Designing a minibinder against NADH dehydrogenase assembly factor 3

This site asks a binder to cover nonpolar side chains while accommodating charges of both signs around them. Burying the nonpolar surface generally helps, but taking water away from a charged group is costly unless it finds a new partner. The target is NADH dehydrogenase [ubiquinone] 1 alpha subcomplex assembly factor 3 from Alphaproteobacteria, or possibly one domain of it, and the binder has 91 residues.

Target sequence: MELRELNQGGNKLIDSYDKNSFIISGERIEGIAIIFYNFSKKIILDSENEIKKNHLDELISAKPEIDIIIIGHVQGLEFKLTTYIIQLLKSKNIKTEKMITSSACRTYNLLVSENRKVACILFPDEL

Starting binder: KRFVNSPDAERRKPQSPENRARLLAIARRVARLYPRPTSDAVFLRASLLDAAEGFDPDDPEDRAYMARVRERVSGDPALKAAFDELEAIVQ

A model of the two together, with the target as the first chain:
Amino acid sequence: MELRELNQGGNKLIDSYDKNSFIISGERIEGIAIIFYNFSKKIILDSENEIKKNHLDELISAKPEIDIIIIGHVQGLEFKLTTYIIQLLKSKNIKTEKMITSSACRTYNLLVSENRKVACILFPDEL
Amino acid sequence: KRFVNSPDAERRKPQSPENRARLLAIARRVARLYPRPTSDAVFLRASLLDAAEGFDPDDPEDRAYMARVRERVSGDPALKAAFDELEAIVQ
């Protein structure tokens, strides 16, 4: 096998999803996932459904720097980005774009295939 | 279970293979116009991918979605032109 092909697996892709989980480059994440480059993690929000800075620490410090976060959500499920988080992302020149989770998966994979500096935060249909 | 790169079997009005290809081609053209992605360009490209899976012009939710896309891209002539192509294909 070509060594280059083995190294291509460094960037994670979203293979599939169901009501409460995602398959990310062959590994299952149940719940909310953050994905960029070769990194993935599950996050757990508090009762306020608020994304906090510590959820984004790896993303914000990523190299190369992330240009845009795709946030996949469920219609009607509320999550919070406080003014603090919005200003923090803006100060790092990191854009956000919200869309439904199915659209986020397709869009993220496309942008990764184009070697874009993209991250995603994926909410499953059910927590 | 949904595979990300497979057609959405739950779409009521899937696109023909020809229209799917046309919509995906527009999405690639927009990518070349925006080497560093903007939120509006990403949003339009996501909309093109969604439309490539299916679009029903008689569905009020699909029409409302299209109206939001039109509003988002109205300030950028290149994105507006790509949106006009999207709209022409899915009507």

All structures here are computational predictions, and all outcomes are calculated from their interfaces rather than measured.

The starting binder pairs the backbone of its Arg2 and Val4 with target Tyr17 and Asp15, respectively. Its second helix lays Val42, Ala46 and Leu49 against a surface that includes target Ile68, Met99, Leu110 and Leu111, and the preceding loop meets target Asp67 and Arg116. Each design is made from and compared with the template, meaning the best sequence so far.

1. With S39D, predicted affinity is much lower. Binder Ser39, in the second helix, only brushes target Ile68, Lys95, Thr96 and Glu97, and with aspartate there the complex cannot be modelled reliably. A carboxylate close to target Glu97 may be repelled, or may be costly to strip of water. The starting binder remains the template.

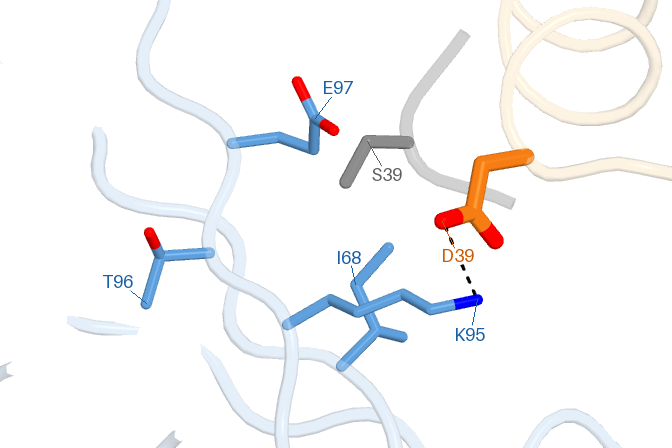
S39D is shown near target Ile68, Lys95, Thr96 and Glu97, with the old side chain gray, the new one orange and target residues blue. Dashes in these pictures mark polar contacts in a single prediction; the description keeps to bonds found in a majority of the models.

2. S39Y is strongly disfavored by the calculation. The light contacts of serine give way to an uncertain placement of the whole binder. One plausible reading is that a rigid aromatic ring needs more room than this position offers, and the substitution is dropped.

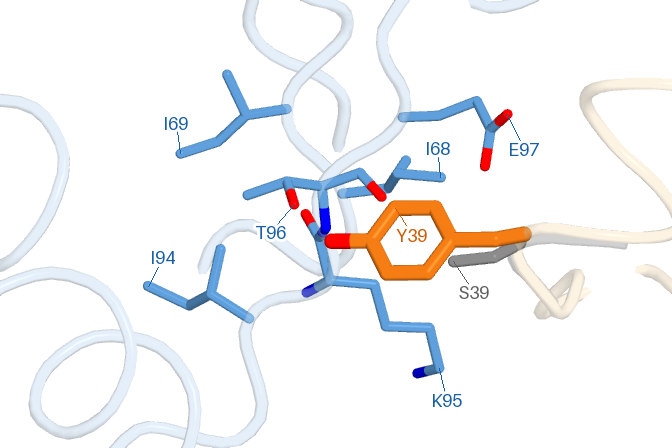
S39Y is laid onto the template's pose, beside target Ile68, Ile69 and Ile94 through Glu97.

3. Combining P37Y, S39N and E53D makes the modelled interaction much weaker. In the template, the binder's loop residue Pro37 rests on target Arg116, and its helical Glu53 lies against target Arg106. The design enlarges the first and shortens the second, but yields no dependable arrangement to inspect. None of the three substitutions can be blamed individually, and none is kept.

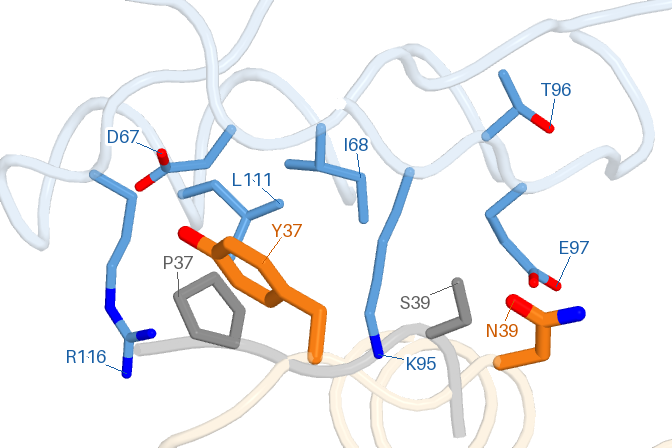
P37Y and S39N appear with target residues including Asp67, Lys95, Glu97 and Arg116.

4. With S39Q, computed binding goes up. Where serine hardly reached the target, binder Gln39 packs against target Lys95 and hydrogen-bonds to the backbone of Thr96, although binder Pro37 loses its contact with target Arg116. A neutral amide probably suits this strand because it offers a hydrogen bond without the charge of aspartate or the bulk of tyrosine. This design becomes the template.

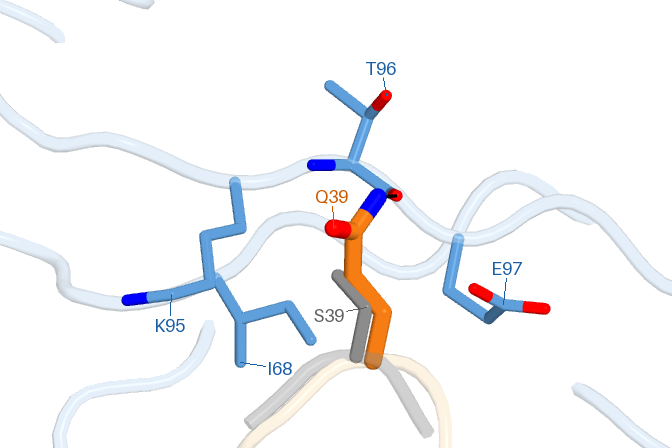
S39Q is drawn beside target Ile68, Lys95, Thr96 and Glu97.

5. N19D, F43A and Q91L together leave predicted affinity about the same. Binder positions 19, in the first helix, and 91, at the chain's end, have no lasting target contact before or after. Trimming binder Phe43 removes most of its packing on target Glu97, so the ring appears dispensable, at least in this combination. The template is unchanged.

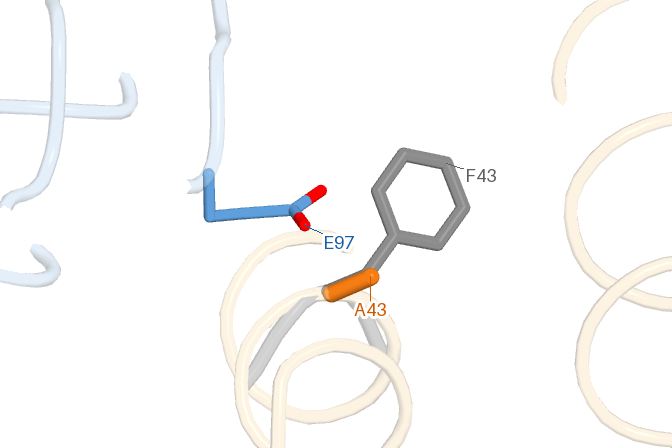
F43A is shown next to target Glu97.

6. The modelled interaction gets weaker with F3N. Phe3, in the binder's N-terminal segment, lies against target Ser16, whereas asparagine only grazes Asp15 and Ser16. Binder Phe43 also loses its packing on target Glu97. The ring at position 3 may help seat this segment along the target strand, and it stays.

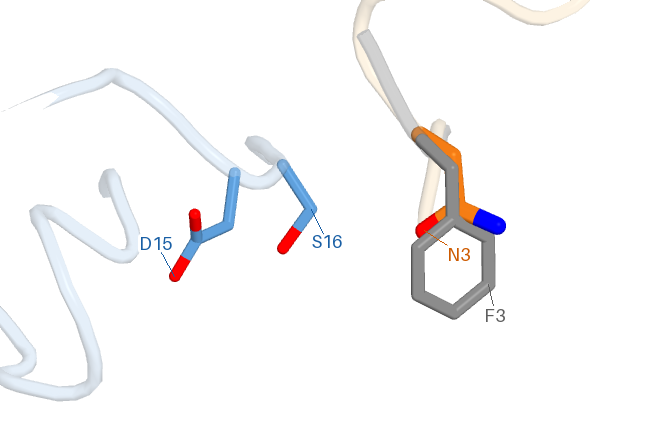
F3N is seen with target Asp15 and Ser16.

7. K1I, S6D and F83H send computed binding sharply down. Binder Ile1 keeps little of the contact that Lys1 makes with target Ser16, while positions 6 and 83 have no steady hold on the target in either form. These contacts do not explain so large a loss. An indirect effect, perhaps on the binder's fourth helix through His83, is possible but untested. The design is set aside.

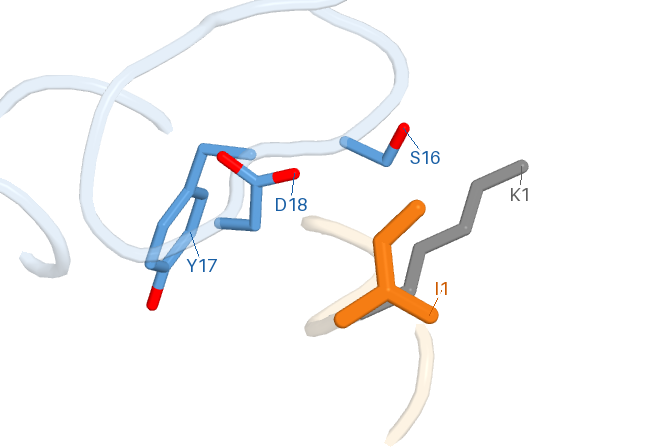
K1I is drawn alongside target Ser16, Tyr17 and Asp18.

8. For R36L, A46R and L49F, predicted affinity is far lower. In the template, binder Arg36 meets target Asp67, Ala46 fits against target Met99 and Thr107, and Leu49 covers target Arg106 and Leu110. The new design has no trustworthy docked structure. Crowding from two enlarged side chains on the contact face is a reasonable suspicion, as is the loss of a positive charge beside Asp67, but the effects cannot be separated. The template stands.

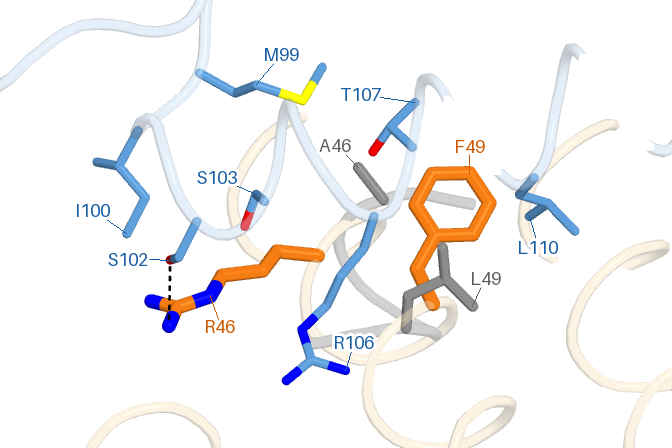
A46R and L49F appear with target residues including Met99, Arg106, Thr107 and Leu110.

9. E10G, R45I and L86M together are strongly favored by the calculation. Binder Arg45, in the second helix, packs against target Leu110 and forms a salt bridge with Glu114, but also sits near the positive Arg116. Ile45 only skims target Thr107, Leu110 and Leu111, while Arg28, Ala31 and Arg32 of the binder's first helix now settle against Glu114. Binder Arg11 is no longer near the like charge of target Arg106. In exchange, binder Ala31 loses its backbone hydrogen bond to target Arg116, and Phe43 its packing on target Glu97. Less repulsion and a closer first helix could explain the gain. Positions 10 and 86 make no persistent target contact, yet may act indirectly, so the credit belongs to the set. All three enter the template.

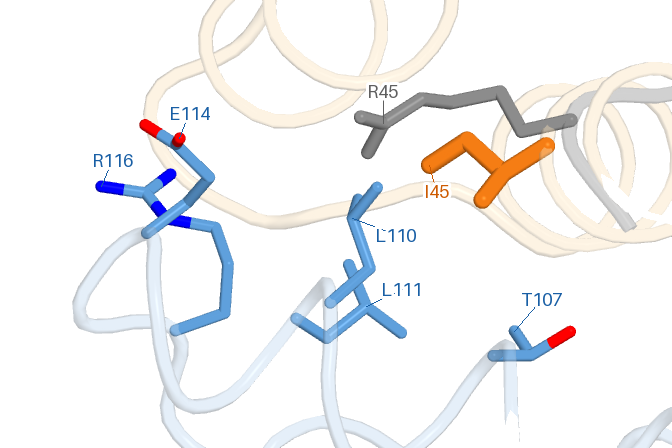
R45I is shown among target Thr107, Leu110, Leu111, Glu114 and Arg116.

10. D50E leaves computed binding essentially level. At this position in the binder's second helix, either acid hydrogen-bonds to target Ser103 and forms a salt bridge with Arg106. The longer glutamate adds packing on Ser103 without evident benefit, so Asp50 stays.

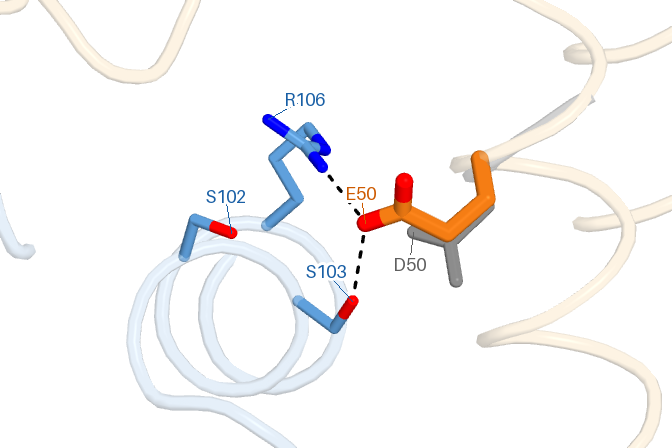
D50E is drawn with target Ser102, Ser103 and Arg106.

11. With P37I, D50E and E53R, the modelled interaction is about as strong as before. Binder Pro37, which touches target Arg116 in this template, becomes an isoleucine that also reaches Ile68 and Leu111. Glu50 preserves the polar contacts of aspartate, and binder Arg28 gains a hydrogen bond to target Ser113. Arg53 still lies against target Arg106 but now brings a like charge. Gains and repulsion may cancel, and nothing is carried forward.

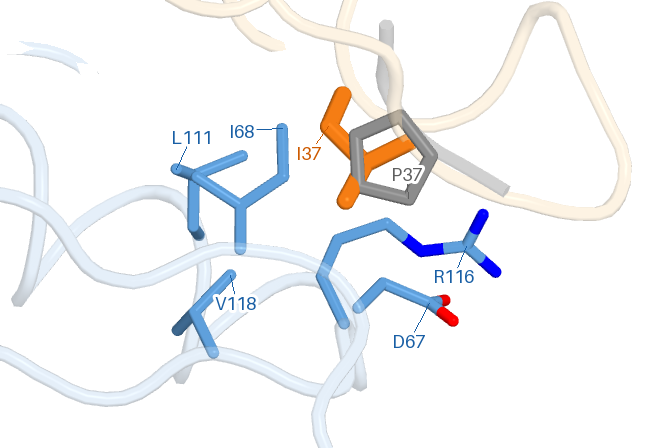
P37I appears beside target Asp67, Ile68, Leu111, Arg116 and Val118.

12. K1M, Q39N and V42I make no clear difference to predicted affinity. Binder Met1 extends the contact with target Ser16 to Tyr17, Asp18 and Ile23. Asn39 keeps the contacts of glutamine and adds a hydrogen bond to target Glu97, while Ile42, like valine, meets target Ile68, Ile70, Glu97 and Leu111. Extra contacts need not improve a design, and the template is retained.

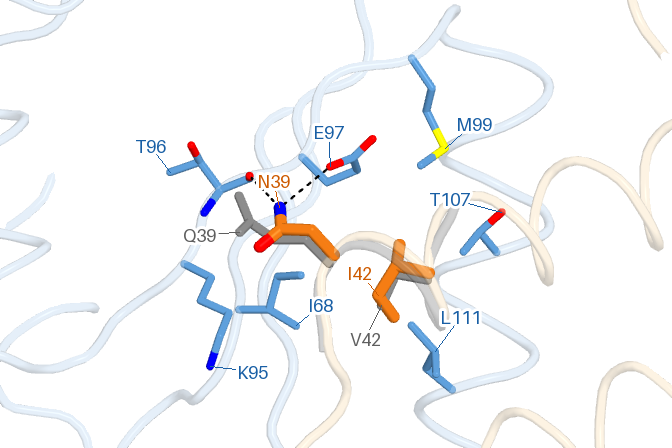
V42I and Q39N are shown with target residues including Ile68, Lys95, Glu97 and Leu111.

13. The set K1M, F3K and P35Q is neither favored nor disfavored by the calculation. Binder Met1 again spreads over the target strands, perhaps offsetting Lys3, which trades the packing of phenylalanine for a glancing touch on target Asp15 and Ser16. Binder position 35 bonds to target Arg116 through its backbone, and that bond survives the new side chain. The set is not adopted.

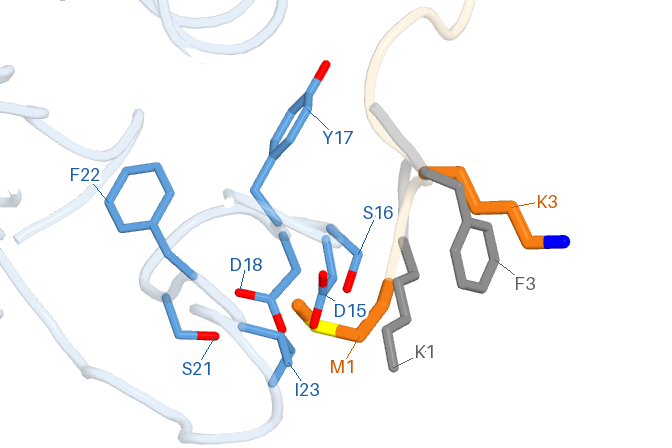
K1M and F3K are drawn near target Asp15 through Asp18 and Ser21 through Ile23.

14. After R2Y, computed binding is about the same. Both binder residues pack against target Tyr17 and pair with it backbone to backbone, which suggests that the arginine's charge matters little here. Arg2 remains.

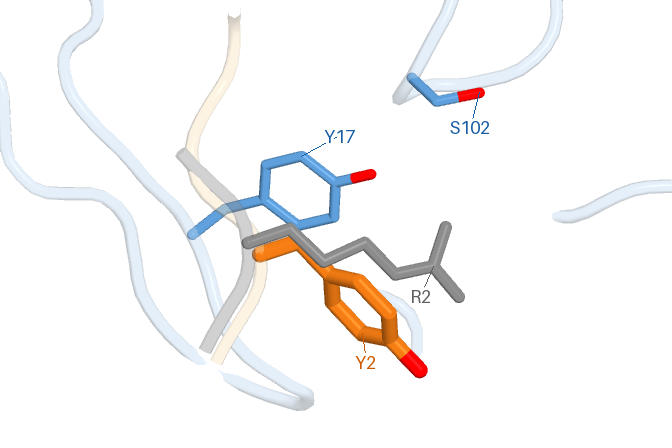
R2Y is seen with target Tyr17 and Ser102.

15. Q39N alone leaves the modelled interaction much as it was. Binder Asn39 retains the packing on target Lys95 and the bond to the Thr96 backbone, and adds a bond to Glu97. Either amide therefore seems to serve, making asparagine a less likely culprit in design 3, though the background there differs. The template keeps Gln39.

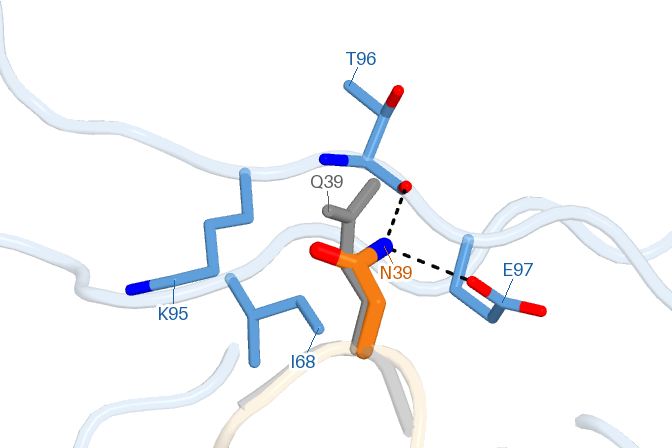
Q39N is shown beside target Ile68, Lys95, Thr96 and Glu97.

16. With L24R, predicted affinity holds roughly steady. Leu24, in the binder's first helix, has no regular target contact, and arginine only just reaches target Leu110. Binder Leu49 loses its packing on target Thr107 at no apparent net cost. The position seems peripheral, and the substitution is not kept.

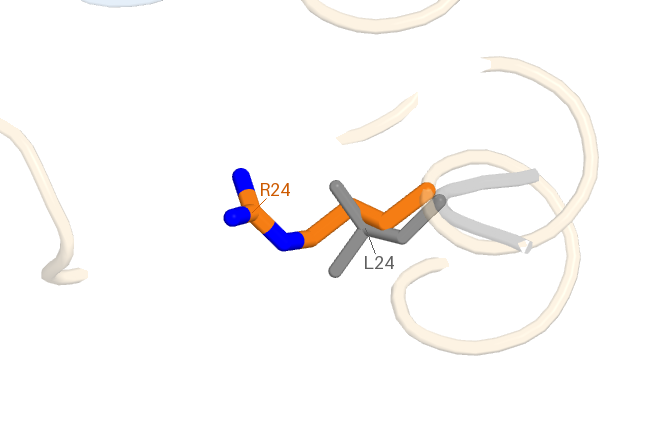
L24R is shown with no target residue close enough to be drawn.

The best design overall is design 9, which carries E10G, S39Q, R45I and L86M. Its interface is confidently modelled, and its predicted affinity is much higher than that of the starting binder.

Final binder: KRFVNSPDAGRRKPQSPENRARLLAIARRVARLYPRPTQDAVFLIASLLDAAEGFDPDDPEDRAYMARVRERVSGDPALKAAFDEMEAIVQ

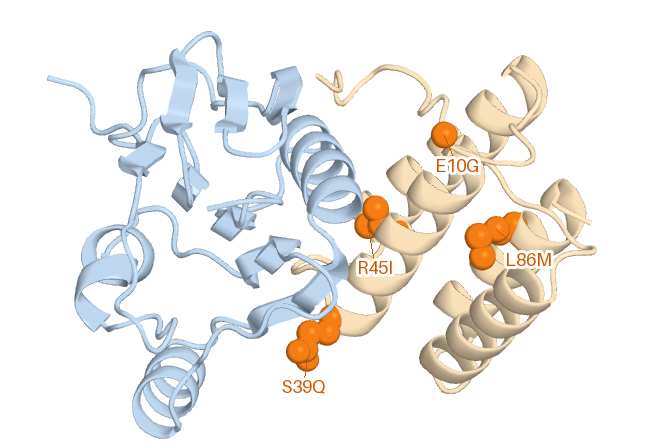
The final complex has the target in pale blue and the binder in pale orange, with side chains that differ from the start as orange spheres.

The predictions favor a binder that combines backbone pairing along the target strand with a closely fitted helix. Binder positions 2 and 4 supply the pairing, with arginine or tyrosine accepted at 2 and phenylalanine preferred to asparagine at 3. Nonpolar Val42, Ala46 and Leu49 form the helical contact face. Around them, a neutral amide at 39 bonds to the backbone of target Thr96, either acid at 50 pairs with target Arg106, and binder Arg36 and Arg72 pair with target Asp67 and Glu97. The favored arrangement also brings the first helix against target Glu114 and has isoleucine at 45, a choice tested only together with Gly10 and Met86.

The calculations argue against aspartate or tyrosine at 39. Less certainly, because the evidence comes from combined substitutions, they caution against enlarging positions 46 and 49 while removing Arg36, and against assuming that residues outside the interface can be changed freely.